Client: The patch this nanobody covers is a mixed one: helices and a nearby loop on a DUF1822 family protein from unclassified Richelia, with greasy side chains sitting close to many acidic ones. These are the two starting chains, each numbered sequentially from its first residue.

Target: MLETNSEQSQKTSFTIPLGTKAHELARKCSQAVCNTGKDRNKVERVYLNSLAVYAVDFYFKFLGFETELKESNSQDKLMLQFLIEADLPVKNIGRFECISVEENTDNCEISPEVSFDRIGYIIVELSASQREAVILGFTKTYKPSFNLNQLHSVDDLIDYLTDKEEEFAAKNIP

Starting nanobody: QVQLVESGGGLVQAEGSLRLSCLVSGDISIFNNAGWYRQAPGKQREFVARIFVFGKTRYADSVRGRFTISKDNSKKTLYLQMGSLQPEDTAVYYCRLSNGGEYWGQGTQVTVSS

Backbone model:
Amino acid sequence: MLETNSEQSQKTSFTIPLGTKAHELARKCSQAVCNTGKDRNKVERVYLNSLAVYAVDFYFKFLGFETELKESNSQDKLMLQFLIEADLPVKNIGRFECISVEENTDNCEISPEVSFDRIGYIIVELSASQREAVILGFTKTYKPSFNLNQLHSVDDLIDYLTDKEEEFAAKNIP
Amino acid sequence: QVQLVESGGGLVQAEGSLRLSCLVSGDISIFNNAGWYRQAPGKQREFVARIFVFGKTRYADSVRGRFTISKDNSKKTLYLQMGSLQPEDTAVYYCRLSNGGEYWGQGTQVTVSS
């Protein structure tokens, strides 16, 4: 009896290590929120958001794209006092939102506080130990809630980044 | 520091073939995101082909099936095999490397006569 194994196994195509640098970044960002008197739930959300941003930043750099992490509101002490965002600007492409989920999550929510200038929303699964991240996929448009089986694939994300870079070049011809 | 030098261009008749090469020199991790662009006289530079570090490729619709991008990491060289060439493929061809920054070659002329 032959056993068929041809199922799409691309749900988790690339594991990103979250080492000392990732957690140092997350601690710095969460400490900025502690100074504003925010409750512990918001401090934890900022910590997890920073890990998600780090993971996407790592992956995009691995693919050869130039990210502008220092221009992210998630890394700005003043912006964190007003908004809790997990954005990542990418040079000549656009600005993404990075959304963390736990392992075995079926549904995801995107905060209504996220600014409308995003070209996409990238879903990042964080391991229970927070030592690893996996990019599950993305959506192009804002939805307050959706099922993760509706995500565009990571392979499609690469195509999307390329399309946006080419679109930018066409509009900004020297 | 980082230099990209194209070669392999020239004059070829329609339906002919050419292979372009791009030699990368300098202290850079080669071919995370590398590709070919072209610019015909009086036109804007346009995308031709791209190859990523893990081997995924993309092609412009106008060249799909006729052109093949490839790389040789040990030789630090990016290639473009061009087949079934047509006069509208006439352009200066540039290689591009994107490894957290953007680097371009000076280009090589490809001329396809009818």

What holds them together at the outset?

Consultant: Every structure and every binding effect discussed here is computed, not measured in a laboratory, so whether any of these designs really binds is unknown. In the starting model, the binder's CDR2 does much of the work. Its Phe52 and Phe54 rest against the target's Ile158, while its Arg50, Lys56 and Arg58 form salt bridges with target acids, among them Glu165, Asp155 and Asp159. In CDR1, the side chains of Asn32 and Asn33 hydrogen-bond to the target's backbone at Phe62 and Leu63. In CDR3, Arg96 pairs with the target's Glu165, and Ser98 hydrogen-bonds to the backbone of Gly64.

Client: Start in CDR2, with K56R. What happens?

Consultant: The design is predicted to bind much worse, so the starting nanobody remains the incumbent. Lys56 lies against the target's Asp155 and Ile158 and forms salt bridges with Asp155 and Asp159. With arginine, the model finds no settled placement for the complex. Both side chains are positively charged, so loss of charge cannot be the reason. Arginine's bulkier end group may fit less well, but the contacts don't show this.

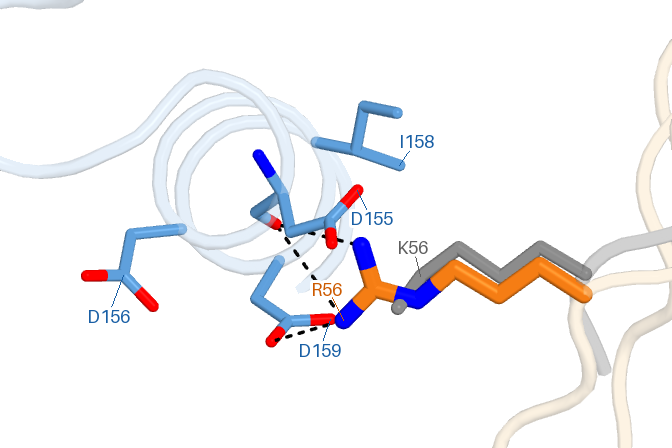
K56R in close-up, with the old side chain gray, the new one orange and the target's residues blue, including Asp155, Ile158 and Asp159. The close-ups each come from a single predicted structure, whose polar contacts are dashed; the discussion ignores those that don't recur across predictions.

Client: And R58Y, also in CDR2?

Consultant: This mutation is predicted to weaken binding, and the incumbent stays. Arg58 packs against the target's Asp159 and Thr162 and makes salt bridges with Asp159 and Asp163. Tyrosine cannot form those salt bridges, and the predicted pose is no longer reliable. The lost charge is one possible reason; the size of the aromatic ring is another.

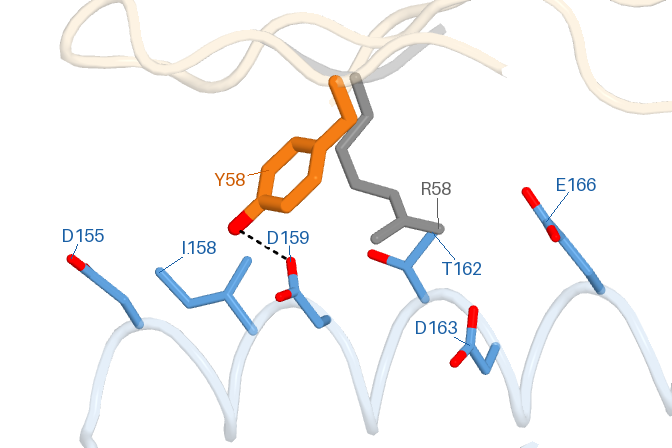
R58Y beside the target's Asp159, Thr162 and Asp163.

Client: Next, F52I, which swaps one greasy CDR2 side chain for another.

Consultant: Computed binding goes down, and the incumbent is unchanged. Phe52 packs on the target's Phe65 and Ile158, whereas the isoleucine version has no dependable pose. Isoleucine keeps the greasy character but is smaller and has no aromatic ring, which probably leaves this spot less well filled.

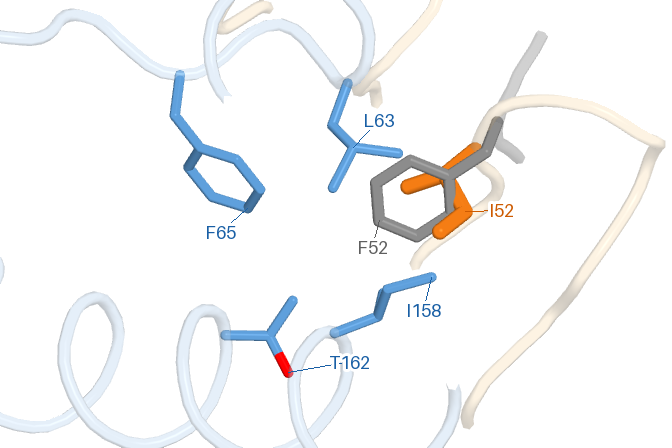
F52I near the target's Leu63, Phe65 and Ile158.

Client: In CDR1, what does N32L do?

Consultant: It is expected to be a stronger binder, and N32L becomes the incumbent. The side chain of Asn32 had hydrogen-bonded to the backbone of the target's Phe62. Leu32 gives that up and packs on the target's Gly64 instead, and the neighboring Asn33 of the binder now packs on Gly64 too. A plausible reading is that greasy contact here is worth more than the single hydrogen bond it replaces.

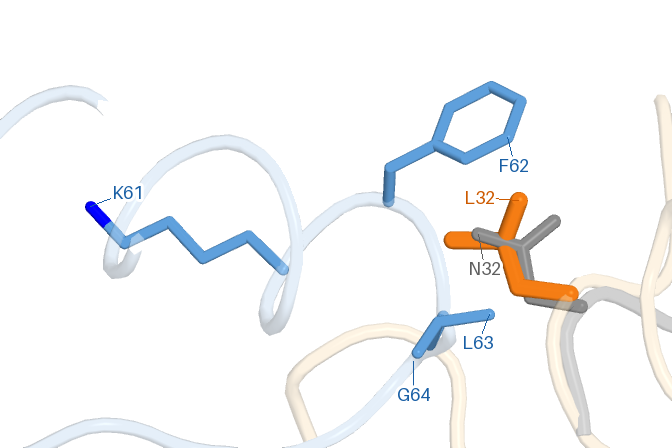
N32L alongside the target's Phe62, Leu63 and Gly64.

Client: With Leu32 in place, consider G100F in CDR3.

Consultant: That design is predicted to bind worse, so the N32L design remains the incumbent. Gly100 pairs with the target's Gly64 through a hydrogen bond between the two backbones. Phe100 lacks that bond and makes only slight contact with the target's Lys61. Glycine has no side chain to get in the way, so the bulk of phenylalanine may be what disturbs the pairing.

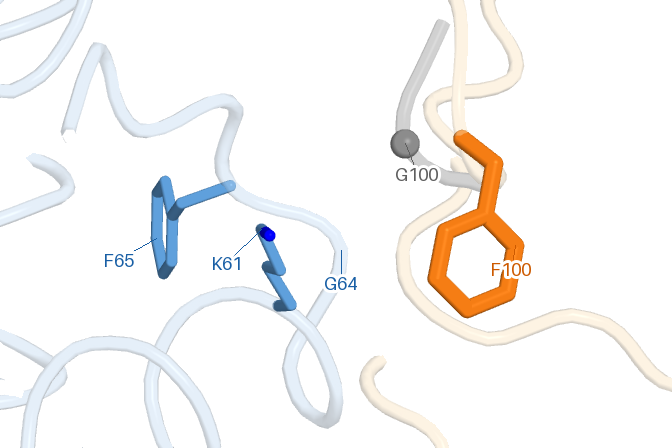
G100F near the target's Lys61, Gly64 and Phe65.

Client: Return to position 52, this time with F52D.

Consultant: Computed binding goes down sharply, and the mutation is not carried forward. In the incumbent, Phe52 packs on the target's Leu63, Phe65 and Ile158. With aspartate there, the modelled complex loses its defined arrangement. A small, charged side chain is a poor match for three greasy neighbors, which likely accounts for the drop.

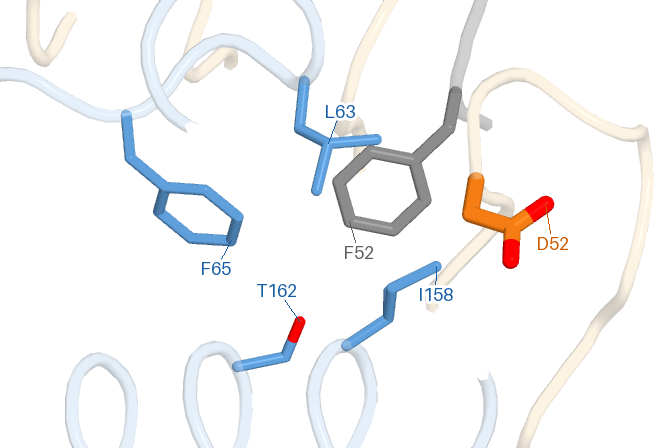
F52D facing the target's Leu63, Phe65 and Ile158.

Client: What about R96V in CDR3?

Consultant: The mutation is expected to reduce affinity by a large margin; the incumbent holds. Arg96 forms a salt bridge with the target's Glu165. Valine carries no charge and cannot replace that link, and the binding pose becomes uncertain. Losing the charge pairing is the simplest explanation.

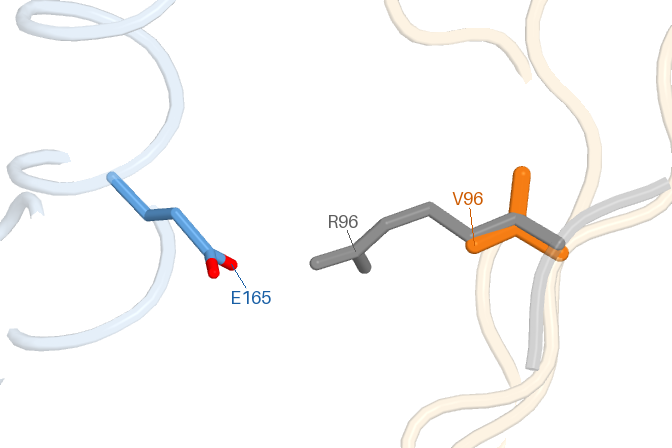
R96V opposite the target's Glu165.

Client: Position 56 again, now with its charge reversed: K56D.

Consultant: This one is predicted to weaken binding greatly, leaving the incumbent as it is. Lys56 still packs on the target's Asp155 and Ile158 and bridges Asp155 and Asp159. Aspartate would put a negative charge among negative charges, so repulsion is the likely problem. The prediction offers no trustworthy pose for it.

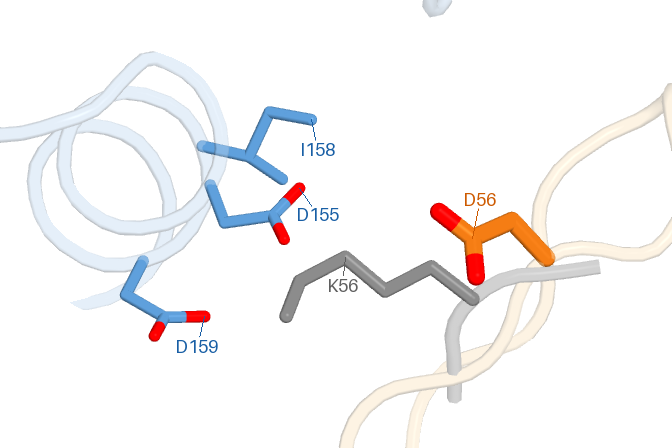
K56D among the target's Asp155, Ile158 and Asp159.

Client: And a neutral side chain at the same place, K56T?

Consultant: It is expected to be a much weaker binder, and Lys56 stays in the incumbent. Threonine is too short and uncharged to replace lysine's salt bridges to the target's Asp155 and Asp159, which probably explains the result. Here too, the complex has no well-defined predicted pose.

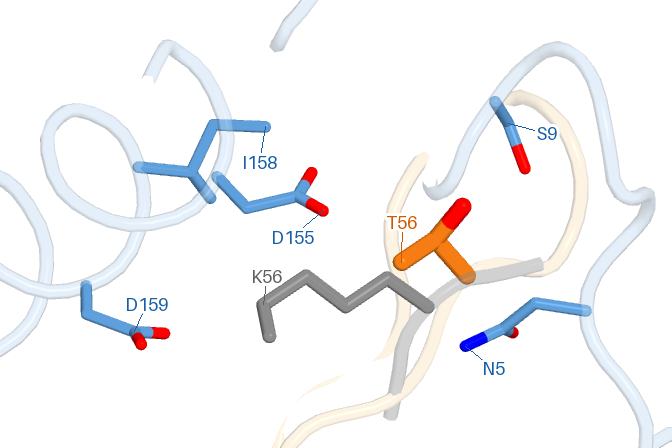
K56T with the target's Asp155, Ile158 and Asp159 drawn nearby.

Client: In CDR1, beside Leu32, how does N33M fare?

Consultant: Computed binding drops steeply, and the incumbent is kept. The side chain of Asn33 hydrogen-bonds to the backbone of the target's Leu63, and the residue also packs on Gly64. Methionine is greasy and larger, and has no good way to replace that hydrogen bond. That may be why the model cannot place this version with confidence.

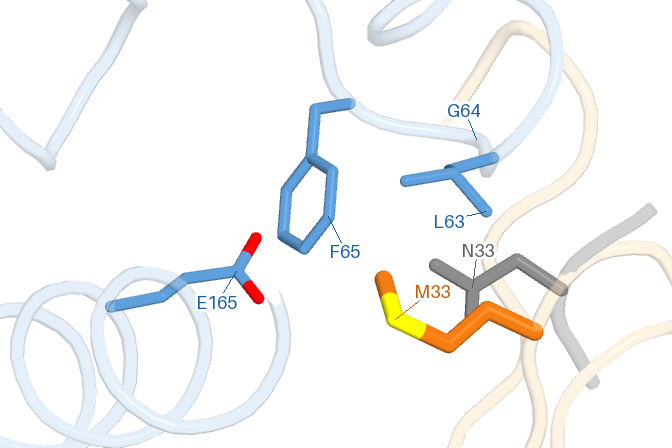
N33M near the target's Leu63, Gly64 and Phe65.

Client: Then R50Y, at the start of CDR2.

Consultant: The design is predicted to bind far worse, so the mutation is dropped. Arg50 packs on the target's Thr162 and forms a salt bridge with Glu165. Tyrosine has size but no positive charge to offer that glutamate, a likely reason for the loss. Its own contacts remain unknown, because no firm pose emerges.

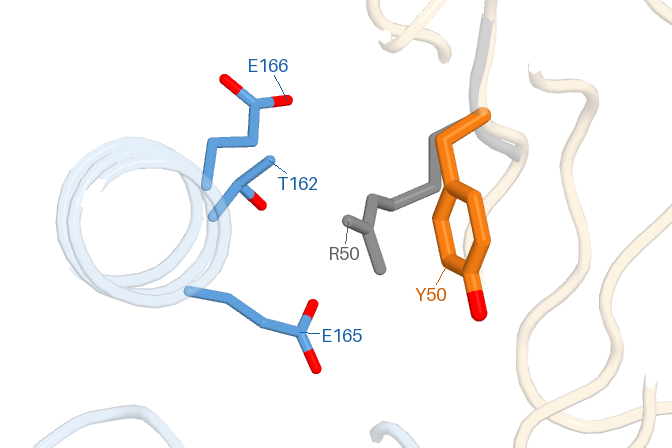
R50Y, laid onto the earlier design's pose, by the target's Thr162, Glu165 and Glu166.

Client: Position 33 once more, with N33Y?

Consultant: This mutation is expected to reduce affinity strongly, and Asn33 remains. The same contacts are at stake: the hydrogen bond to the backbone of the target's Leu63 and the packing on Gly64. Tyrosine, unlike methionine, has a polar group, so polarity alone does not seem to be enough. Its much greater size may be the obstacle, though the unsettled pose leaves that open.

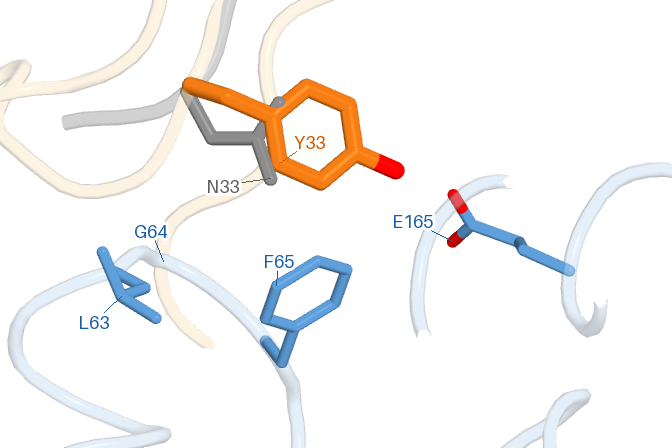
N33Y, laid onto the earlier design's pose, near the target's Leu63, Gly64 and Glu165.

Client: In CDR3, what is the effect of S98H?

Consultant: It is predicted to weaken binding by a wide margin; the incumbent is unchanged. The small side chain of Ser98 hydrogen-bonds to the backbone of the target's Gly64. Histidine is also polar, but considerably bulkier, and it may not fit in the same space. The model gives no reliable position for it.

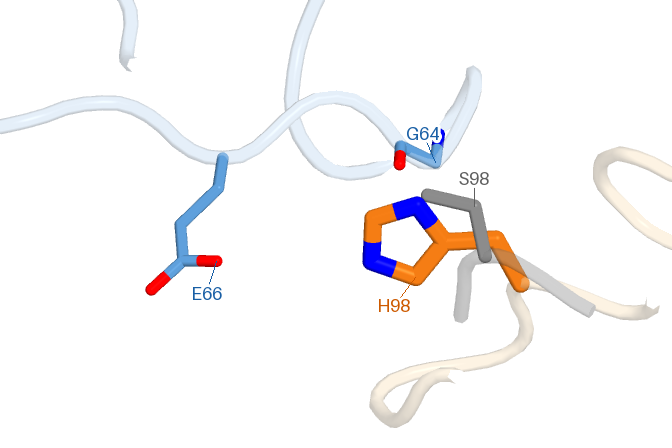
S98H beside the target's Gly64 and Glu66.

Client: Now F52A, which cuts the side chain at 52 right back.

Consultant: Computed binding goes down by a large amount, and Phe52 is retained. Alanine is greasy but far too small to cover the target's Leu63, Phe65 and Ile158 as phenylalanine does. The missing bulk probably explains the fall, and the predicted pose is lost along with it.

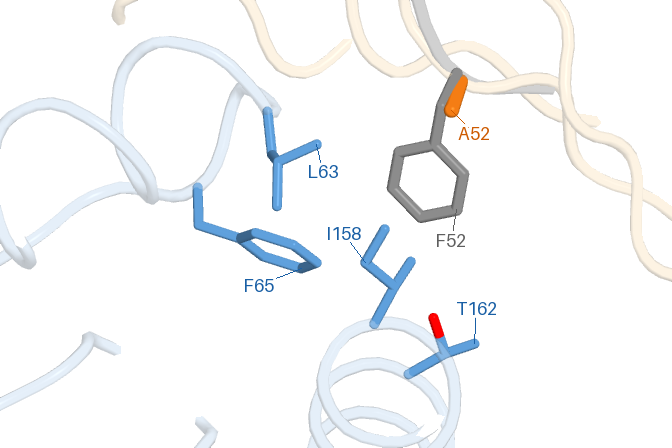
F52A, laid onto the earlier design's pose, near the target's Leu63, Phe65 and Ile158.

Client: Try position 50 with histidine, R50H.

Consultant: It is expected to be a far weaker binder, so the incumbent keeps Arg50. Histidine is shorter than arginine and mostly uncharged at neutral pH, making it a poor substitute in the salt bridge to the target's Glu165. That fits the decline, although no confident arrangement exists in which to inspect its contacts.

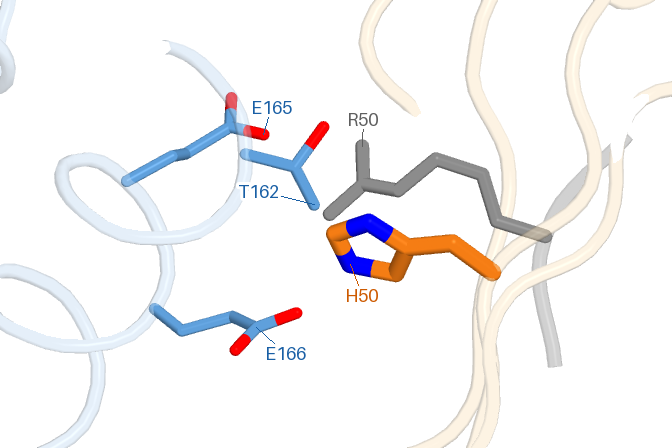
R50H facing the target's Thr162, Glu165 and Glu166.

Client: And R58I, a greasy replacement at position 58?

Consultant: This design is predicted to bind much better, and it becomes the incumbent, now carrying N32L+R58I. Arg58 gives up its salt bridges with the target's Asp159 and Asp163 and a hydrogen bond to the backbone of Asp159. Ile58 still packs on Asp159 and Thr162, and adds Ile158. Elsewhere, the binder's Tyr37 gains packing and a hydrogen bond with the target's Glu166. A compact greasy side chain seems to suit this spot better than a charged one. Since tyrosine removes the charge as well, yet does worse, the shape of the replacement appears to matter.

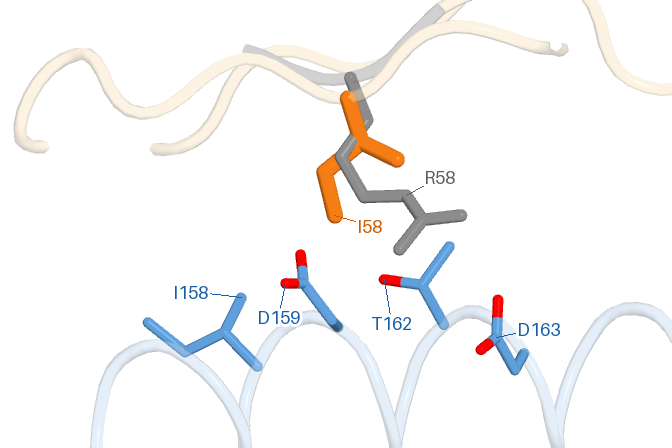
R58I beside the target's Ile158, Asp159, Thr162 and Asp163.

Client: On that incumbent, what does G101K do in CDR3?

Consultant: Computed binding stays about level, and the incumbent is not replaced. Gly101 has only a faint contact with the target's Glu66, and Lys101 makes no lasting contact with the target at all. A positive charge near an acid might look useful, but here it finds no stable partner, which is consistent with so little change.

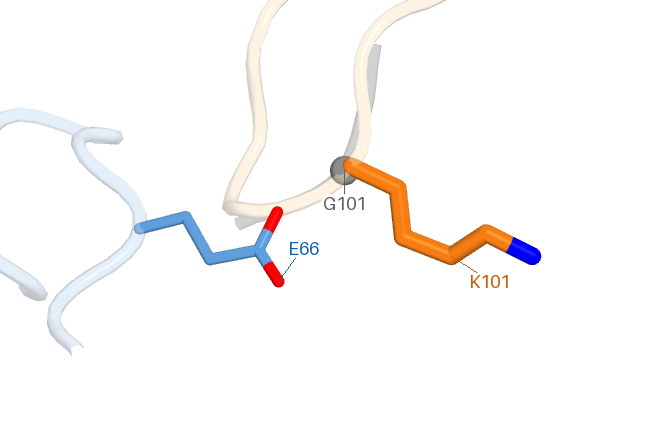
G101K near the target's Glu66.

Client: So which design stands as the best overall, and what is its sequence?

Consultant: It is the N32L+R58I design, predicted to bind far better than the starting nanobody.

Best design: QVQLVESGGGLVQAEGSLRLSCLVSGDISIFLNAGWYRQAPGKQREFVARIFVFGKTIYADSVRGRFTISKDNSKKTLYLQMGSLQPEDTAVYYCRLSNGGEYWGQGTQVTVSS

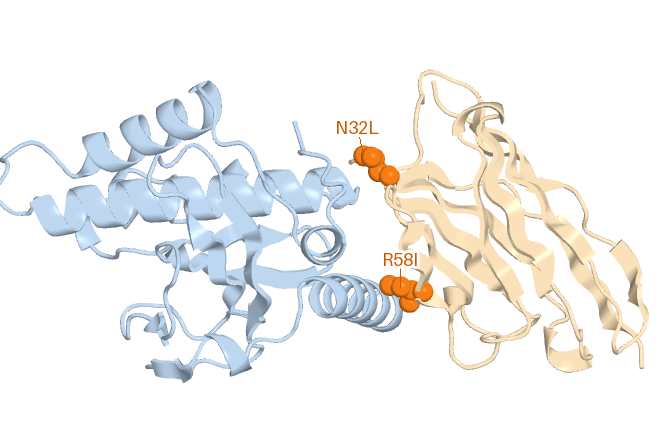
The whole final complex, with the target in pale blue, the binder in pale orange and the side chains that differ from the start as orange spheres.

Client: What, then, does this target want from a binder?

Consultant: The predictions favor positive charge at certain points facing the acidic helix. Binder positions 50 and 96 do best with arginine, which pairs with the target's Glu165; the uncharged or mostly uncharged replacements all fare much worse. Position 56 favors lysine in particular, near Asp155 and Asp159, since even arginine is predicted to be a poor substitute.

Charge is not favored everywhere, however. Position 58 prefers isoleucine, packed on the target's Ile158 and Thr162, over both arginine and tyrosine. Position 52 favors a full-sized aromatic side chain against Leu63, Phe65 and Ile158; isoleucine, alanine and aspartate all lose ground there.

Around the target's Gly64, the predictions favor leucine at position 32 and small residues nearby: asparagine at 33, serine at 98 and glycine at 100. Larger side chains at those last three positions are predicted to weaken binding. Position 101 looks tolerant, at least of lysine.

The things to avoid are negative charge at 52 or 56, bulk near Gly64, and the assumption that a similar side chain will do the same job. Some contacts remain untested by mutation, including those of the binder's Phe54, Val53 and Tyr37, so their importance is still an open question.